# A nanobody against a tapeworm dynein light chain

The starting design is a nanobody that sits against a dynein light chain from Eucestoda, the tapeworms, and touches it through its CDR3 loop.

Target sequence: MNRKDSGSDSDSGMKVNVRSSDMPEAQQKEAAKVIAEALSIHTKETQVAKTIKSHFDEKYGRAWHCIVGKHFAGYVTHEQNTFMHAHIGNVSVMLFKTSS

Starting nanobody: QVQLVETGGGLVQTGGSLRLSCKASGRTSSISITGWFRQAPGKERDFVAKITRSGGSTTYADSVKGRFTISRDNASNMVYLLMNNLKPEDTAVYYCAALLVDINNTNSPSFYDYWGQGTQVTVSS

Co-folded model of the target and the binder:
Amino acid sequence: MNRKDSGSDSDSGMKVNVRSSDMPEAQQKEAAKVIAEALSIHTKETQVAKTIKSHFDEKYGRAWHCIVGKHFAGYVTHEQNTFMHAHIGNVSVMLFKTSS
Amino acid sequence: QVQLVETGGGLVQTGGSLRLSCKASGRTSSISITGWFRQAPGKERDFVAKITRSGGSTTYADSVKGRFTISRDNASNMVYLLMNNLKPEDTAVYYCAALLVDINNTNSPSFYDYWGQGTQVTVSS
Repeated sequence: MNRKDSGSDSDSGMKVNVRSSDMPEAQQKEAAKVIAEALSIHTKETQVAKTIKSHFDEKYGRAWHCIVGKHFAGYVTHEQNTFMHAHIGNVSVMLFKTSS
Repeated sequence: QVQLVETGGGLVQTGGSLRLSCKASGRTSSISITGWFRQAPGKERDFVAKITRSGGSTTYADSVKGRFTISRDNASNMVYLLMNNLKPEDTAVYYCAALLVDINNTNSPSFYDYWGQGTQVTVSS
């Protein structure tokens, strides 16, 4: 019997295109994984944003913010080493932390 | 999880060739990128080459372009590094690594999730 490589994991090939970030590389990797997973589960952008924000709040403490959409601009003040702006297909995600 | 095993290292003379192999096992369908890195004594782990799961995109370090070729065989879950025109400066332990979520513009080892044990390549003059 062949190994389970049949392509049932089509979302495993999802590419996270980081446009701008000051996160350490380990945190960029974590953020990319969380973003990819949220997009694979939810179709509504508000649910995607909530899932991503909640993960980071729980793991690193408040207050994280996440914006998800197809076309937006943002310019934010954020804590050092917490910002990431990425594209996944036609979807843009901006994630960052502020003091709470 | 994913396990990676490298084979094919050894001693070779300057100008010679070797082919390294990386066998992946476990949840291999979750891998987006497979890469080769190398570490010379006293140095940090350096990027050599990477290939997407589909095989449609390859990237090489400048120091190996035109000499090394990365390829893959999805049926066997093998990734290969064909190393031609080897030089003494290619002497290193070569590591296979797997990245689960493809992320752009990074050849840094810190992005990779799984690593093999390494295989020694020694290029004599």

Residues are numbered sequentially along each chain, not by an antibody scheme. Binder Asp102 and Asn104 run alongside target Lys15 to Val18, where a loop leads into a strand. Binder Val101, Ile103 and Phe111 lean on a target helix, whose charged residues also meet polar groups between binder Ser108 and Asp113.

Every structure here is computed, and every binding outcome is judged from those models rather than measured. Each step alters the incumbent, the best design so far.

## Step 1: Ser30Asp

Binder Ser30, in CDR1, has no lasting contact with the target. What does a negatively charged aspartate do here?

Prediction: Modelled affinity is about the same, and the starting design stays. Asp30 finds no steady partner either, which probably explains the indifference. Binder Ile103 loses its contact with target Gln28 at no evident cost.

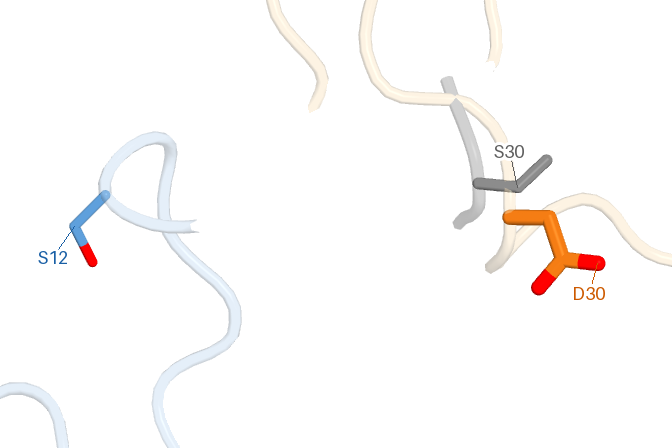
Ser30Asp with target Ser12; in close-ups the old side chain is gray, the new one orange and target residues blue. These views use one predicted model apiece and draw its polar contacts as dashes; some don't hold up in repeat predictions, and the text doesn't count them.

## Step 2: Ile103Glu and Ser108Gly

In CDR3, Ile103 rests against target Val18 and Gln28, while Ser108 hydrogen-bonds to target Glu25. What happens when they become glutamate and glycine?

Prediction: Predicted affinity falls, and the pair is dropped. The variant cannot be placed reliably. A charge beside a hydrophobic valine could be costly, as could losing the serine hydroxyl, but the effects cannot be separated.

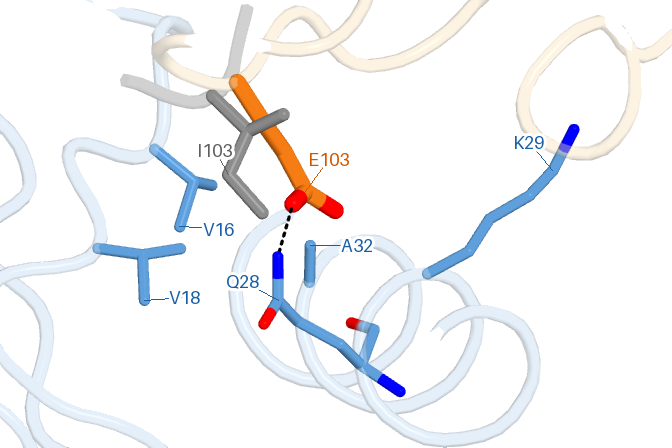
Ile103Glu with target Val16, Val18, Gln28, Lys29 and Ala32.

## Step 3: Phe111Val

The ring of CDR3 Phe111 lies across Glu25, Gln28 and Lys29 of the target helix. How does the smaller valine compare?

Prediction: The modelled interface deteriorates, so Phe111 stays. No dependable pose emerges. Valine is hydrophobic too, but is probably too short to cover the carbon stems of these long target side chains.

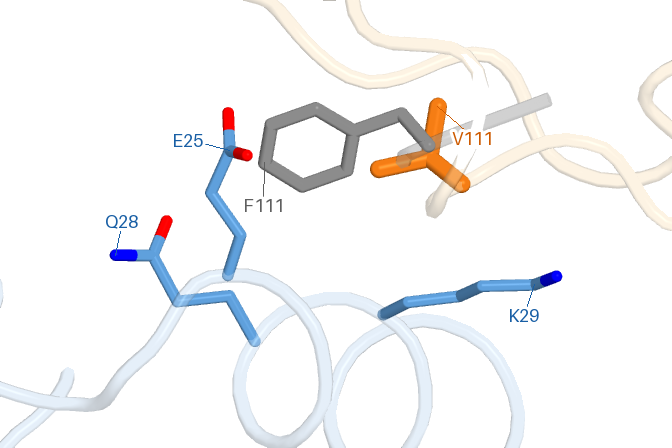
Phe111Val with target Glu25, Gln28 and Lys29.

## Step 4: Val101Leu

CDR3 Val101 touches target Ala32, Lys33 and Ala36, farther along the helix. What follows from leucine, one carbon larger?

Prediction: Predicted affinity rises sharply, and this variant becomes the incumbent. The pose shifts, with Leu101 meeting target Lys29, Ala32 and Lys33, and binder Ile103 trading target Gln28 for Ala32. Binder Tyr112 loses its backbone hydrogen bond to target Lys29, and binder Asp113 its salt bridge to target Lys33. Leucine's longer reach may give a nonpolar fit that outweighs these losses.

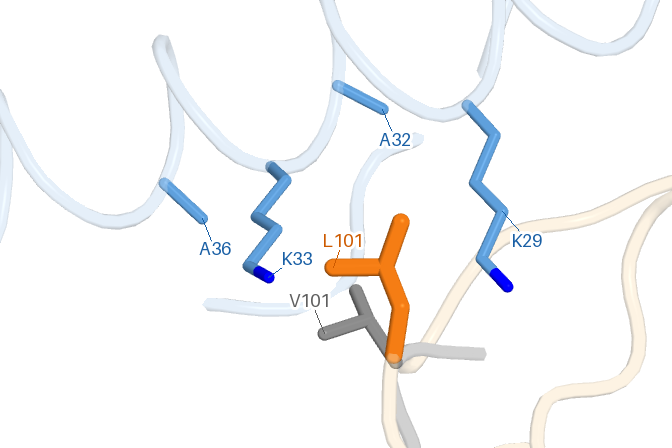
Val101Leu, with the old binder laid onto the new pose, beside target Lys29, Ala32, Lys33 and Ala36.

## Step 5: Phe111Thr

Binder Phe111 now rests on target Glu25 and Lys29, and its backbone hydrogen-bonds to that lysine. How does threonine fare in this setting?

Prediction: The substitution is expected to reduce affinity greatly and is set aside. The binder's placement becomes uncertain. Like valine, threonine is short and branched, and presumably cannot replace the ring's broad surface.

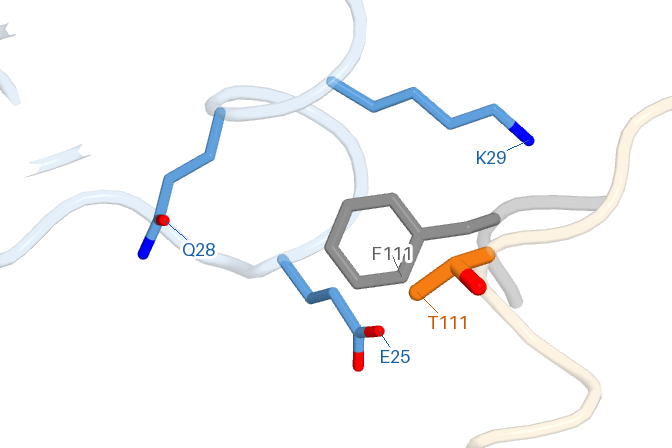
Phe111Thr with target Glu25, Gln28 and Lys29.

## Step 6: Asn104Lys

CDR3 Asn104 pairs backbone to backbone with target Val16. It also nestles against target Asn17 and Val18, hydrogen-bonding to the former and to the backbone of the latter. What does lysine do in its place?

Prediction: Modelled affinity falls steeply, and Asn104 is retained. The model settles on no trustworthy arrangement. A compact amide can both donate and accept hydrogen bonds along a strand, which the long, charged lysine probably cannot imitate.

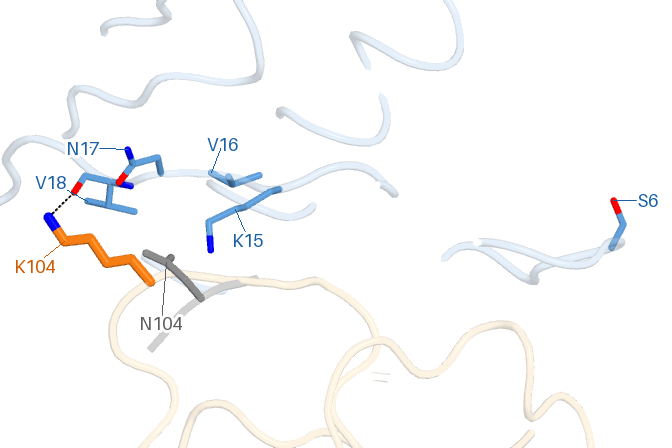
Asn104Lys with target Ser6, Lys15, Val16, Asn17 and Val18.

## Step 7: Arg53Ser and Ile103Leu

Arg53, in CDR2, has no regular target partner, while binder Ile103 touches target Val18 and Ala32. What comes of serine at the first position and leucine at the second?

Prediction: The modelled interface improves, and both substitutions enter the incumbent. The pose shifts and Leu103 lies against target Val16, while Ser53 stays out of steady contact. Leucine's different branching may suit this nonpolar patch, though removing the arginine could also matter. Neither is tested alone.

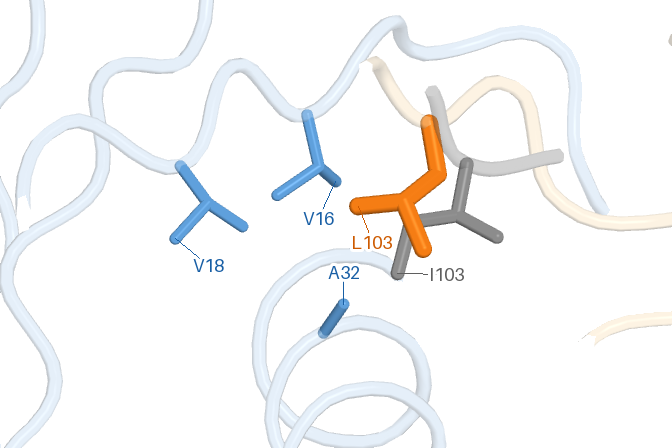
Ile103Leu with target Val16, Val18 and Ala32.

## Step 8: Asp102Thr

CDR3 Asp102 sits against target Lys15 and shares a backbone hydrogen bond with target Val16. What is the effect of a neutral threonine?

Prediction: Predicted affinity falls a long way, so Asp102 remains. Thr102 keeps both interactions, so the contacts do not explain the loss. One possibility is that aspartate's negative charge is useful near the positive Lys15.

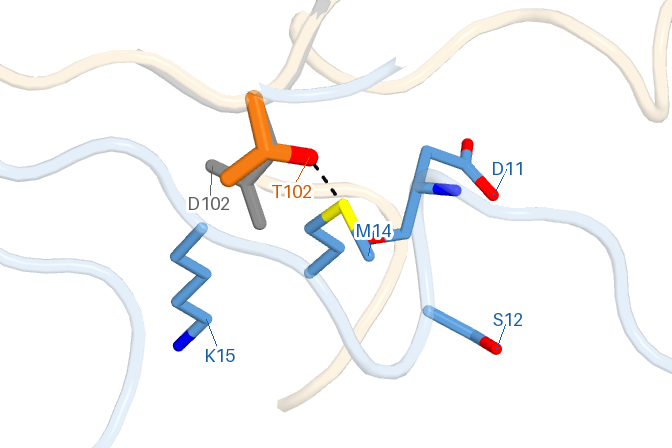
Asp102Thr with target Asp11, Ser12, Met14 and Lys15.

## Step 9: Ser32Gly

Ser32, in CDR1, makes no persistent contact with the target. What happens when glycine removes its side chain?

Prediction: The substitution is expected to enhance affinity and is carried forward. Gly32 has no steady partner either, leaving the gain unexplained by contacts. Glycine's backbone freedom might help the binder's loops settle.

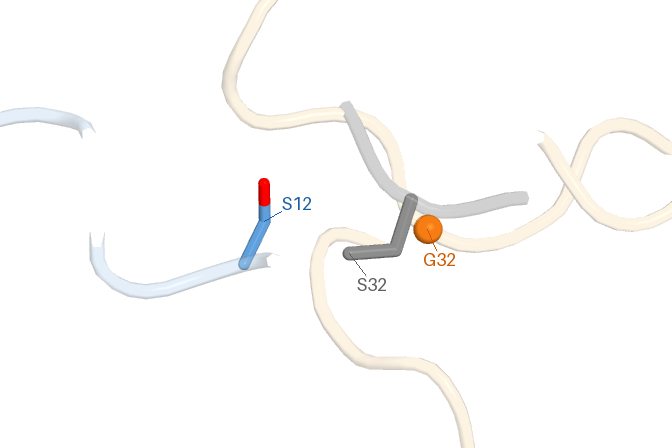
Ser32Gly with target Ser12.

## Step 10: Ser110Asp

CDR3 Ser110 hydrogen-bonds to Glu25 on the target helix. How does aspartate behave there?

Prediction: The modelled interface deteriorates severely, and the incumbent stands. Asp110 brings its negative charge close to that of target Glu25, so repulsion probably takes the place of the hydrogen bond.

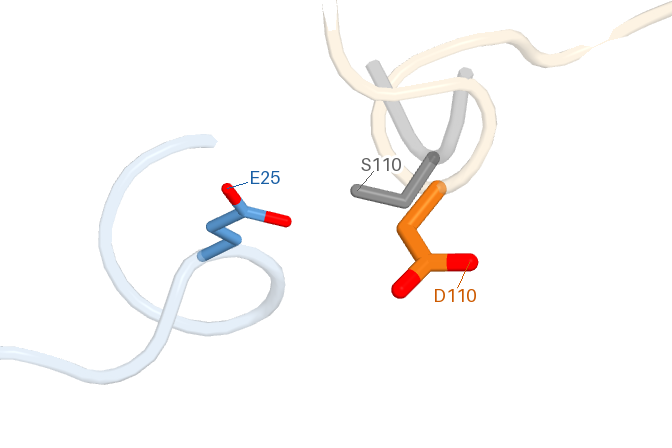
Ser110Asp with target Glu25.

## Step 11: Phe111Ile

Binder Phe111 still covers target Glu25 and Lys29. What does isoleucine, a sizeable aliphatic residue, make of this site?

Prediction: Computed affinity falls sharply, and the substitution is discarded. No reliable binding geometry is found. Together with valine and threonine, this suggests that the site needs the ring's size or flatness, beyond simple hydrophobicity.

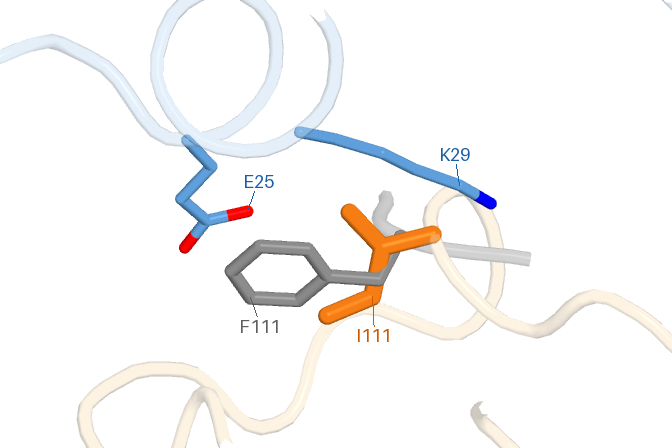
Phe111Ile with target Glu25 and Lys29.

## Step 12: Leu103Phe and Ser110Thr

In the incumbent, Leu103 touches target Val16 and Ala32, and Ser110 hydrogen-bonds to target Glu25. What if they grow to phenylalanine and threonine?

Prediction: The pair is expected to reduce affinity greatly, and neither is kept. The pose is too uncertain to assign contacts. Phenylalanine may crowd the space between Val16 and the target helix, but a contribution from threonine cannot be excluded.

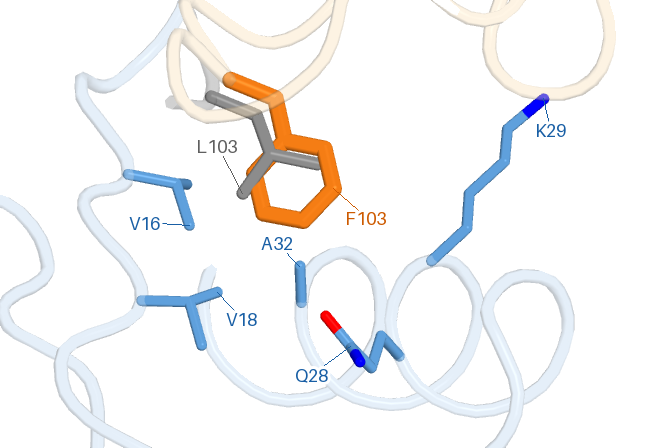
Leu103Phe with target Val16, Val18, Gln28, Lys29 and Ala32.

## Step 13: Leu103Gly and Asp113Glu

Binder Leu103 spans target Val16 and Ala32, while Asp113, late in CDR3, forms a salt bridge with target Lys29. How do glycine and the longer glutamate fare together?

Prediction: Predicted affinity falls heavily, leaving the incumbent in place. The variant has no well-defined position on the target. Glycine removes a hydrophobic side chain and glutamate may misplace the charge; either or both could be responsible.

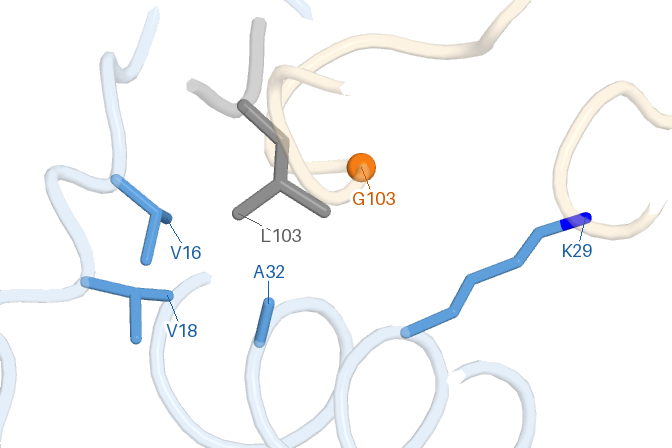
Leu103Gly, with the variant laid onto the earlier design's pose, beside target Val16, Val18, Lys29 and Ala32.

## Step 14: Phe111His

Binder Phe111 contacts target Glu25 and Lys29, with a backbone hydrogen bond to the latter. What happens with histidine, another aromatic ring?

Prediction: The modelled interface deteriorates greatly, so phenylalanine stays. His111 keeps the Glu25 contact and the backbone bond, but no longer lies against Lys29. A smaller, more polar ring seems a poor cover for the lysine's carbon chain.

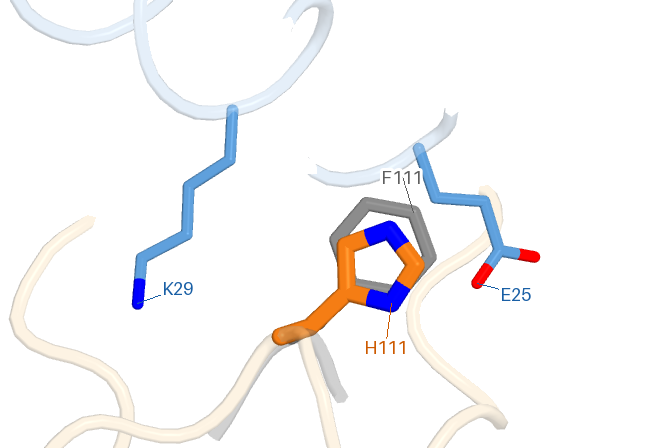
Phe111His with target Glu25 and Lys29.

## Step 15: Asp102Tyr

Binder Asp102 adjoins target Lys15 and pairs with the backbone of target Val16. What does a large aromatic tyrosine bring?

Prediction: Modelled affinity falls, and tyrosine is not adopted. The same contacts persist, so they offer no explanation. Tyrosine and threonine differ widely in size but both lack aspartate's charge, which fits an electrostatic role.

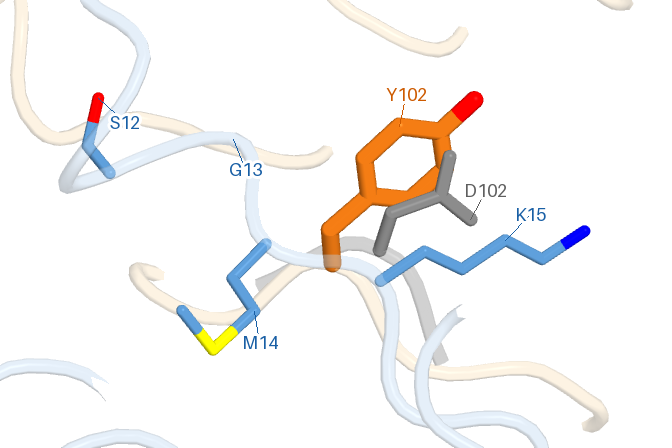
Asp102Tyr with target Ser12, Gly13, Met14 and Lys15.

## Step 16: Ser53Ala

Ser53, in CDR2, does not consistently touch the target. Does exchanging it for alanine matter?

Prediction: Expected affinity is essentially unchanged, and the incumbent keeps serine. Ala53 likewise has no stable contact, suggesting that the hydroxyl contributes little.

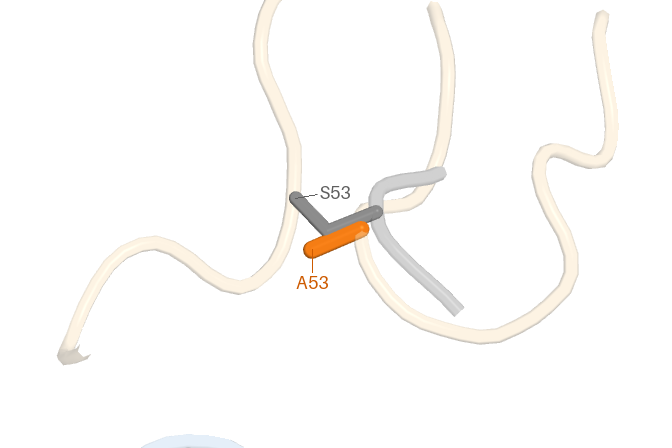
Ser53Ala, with no target residue near enough to be drawn.

## Step 17: Ser53Val

What happens if the same unengaged binder Ser53 becomes the bulkier, hydrophobic valine?

Prediction: The modelled interface holds level, and serine again stays. Val53 gains no lasting partner. This position appears to accept several small, neutral residues.

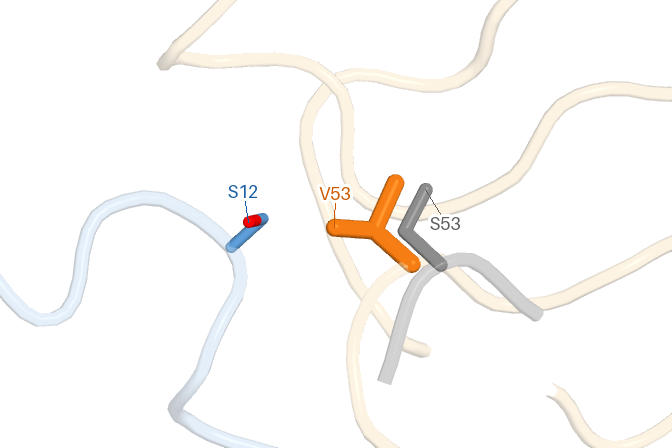
Ser53Val with target Ser12.

## Step 18: Ser110Val

Binder Ser110 offers a hydrogen bond to target Glu25. What results from a nonpolar valine here?

Prediction: Predicted affinity rises, and the variant becomes the incumbent. Val110 gives up the hydrogen bond and fits against target Glu25 and Ala26. Nonpolar contact with the helix may be worth more than a bond for which water competes, and valine avoids the repulsion inferred for aspartate.

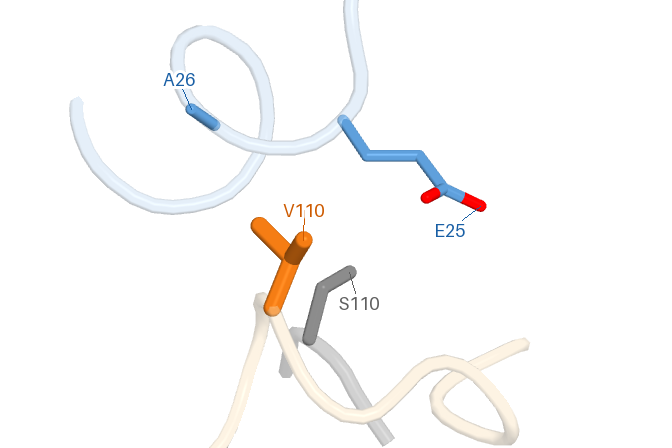
Ser110Val with target Glu25 and Ala26.

## The resulting design

The best design overall carries Ser32Gly, Arg53Ser, Val101Leu, Ile103Leu and Ser110Val. Its predicted affinity is far above that of the start, and its interface is modelled with confidence.

Final nanobody: QVQLVETGGGLVQTGGSLRLSCKASGRTSSIGITGWFRQAPGKERDFVAKITSSGGSTTYADSVKGRFTISRDNASNMVYLLMNNLKPEDTAVYYCAALLLDLNNTNSPVFYDYWGQGTQVTVSS

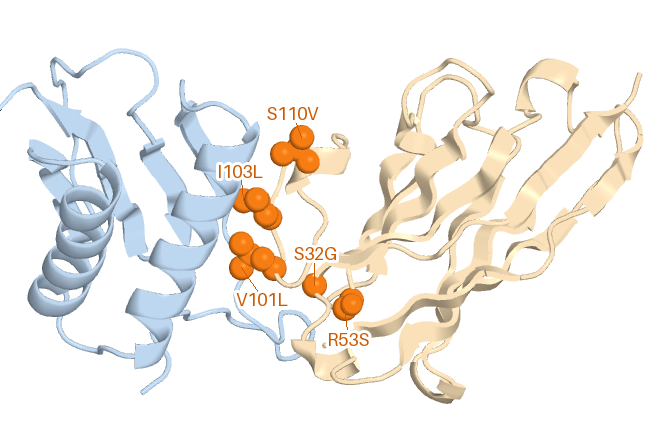
The whole final complex, with the target pale blue, the binder pale orange and side chains that differ from the start as orange spheres.

## What this target wants from a binder

The predictions favor a CDR3 that lays well-fitted hydrophobic side chains along the target helix and the neighbouring Val16. In the final model, binder Leu101 meets target Val16, Ala32 and Lys33, and binder Leu103 shares Val16 and Ala32, although its benefit is seen only alongside Arg53Ser. Binder Val110 covers target Glu25 and Ala26, and binder Phe111 covers target Glu25 and Lys29. Even charged target residues offer useful nonpolar surface.

The favored polar residues are binder Asp102 beside target Lys15 and binder Asn104 along target Asn17 and Val18, both with backbone bonds to target Val16. Binder Ser108 hydrogen-bonds to target Glu25, and binder Asp113 forms salt bridges with target Lys29 and Lys33, though neither position is tested alone. Away from the interface, the models prefer glycine at binder position 32 and accept serine, alanine or valine at 53.

In the binder, the predictions argue against a smaller or more polar residue at 111, a negative charge at 110, lysine at 104 and neutral replacements at 102. More tentatively, because each comes with a second substitution, they also disfavor glutamate, phenylalanine and glycine at 103.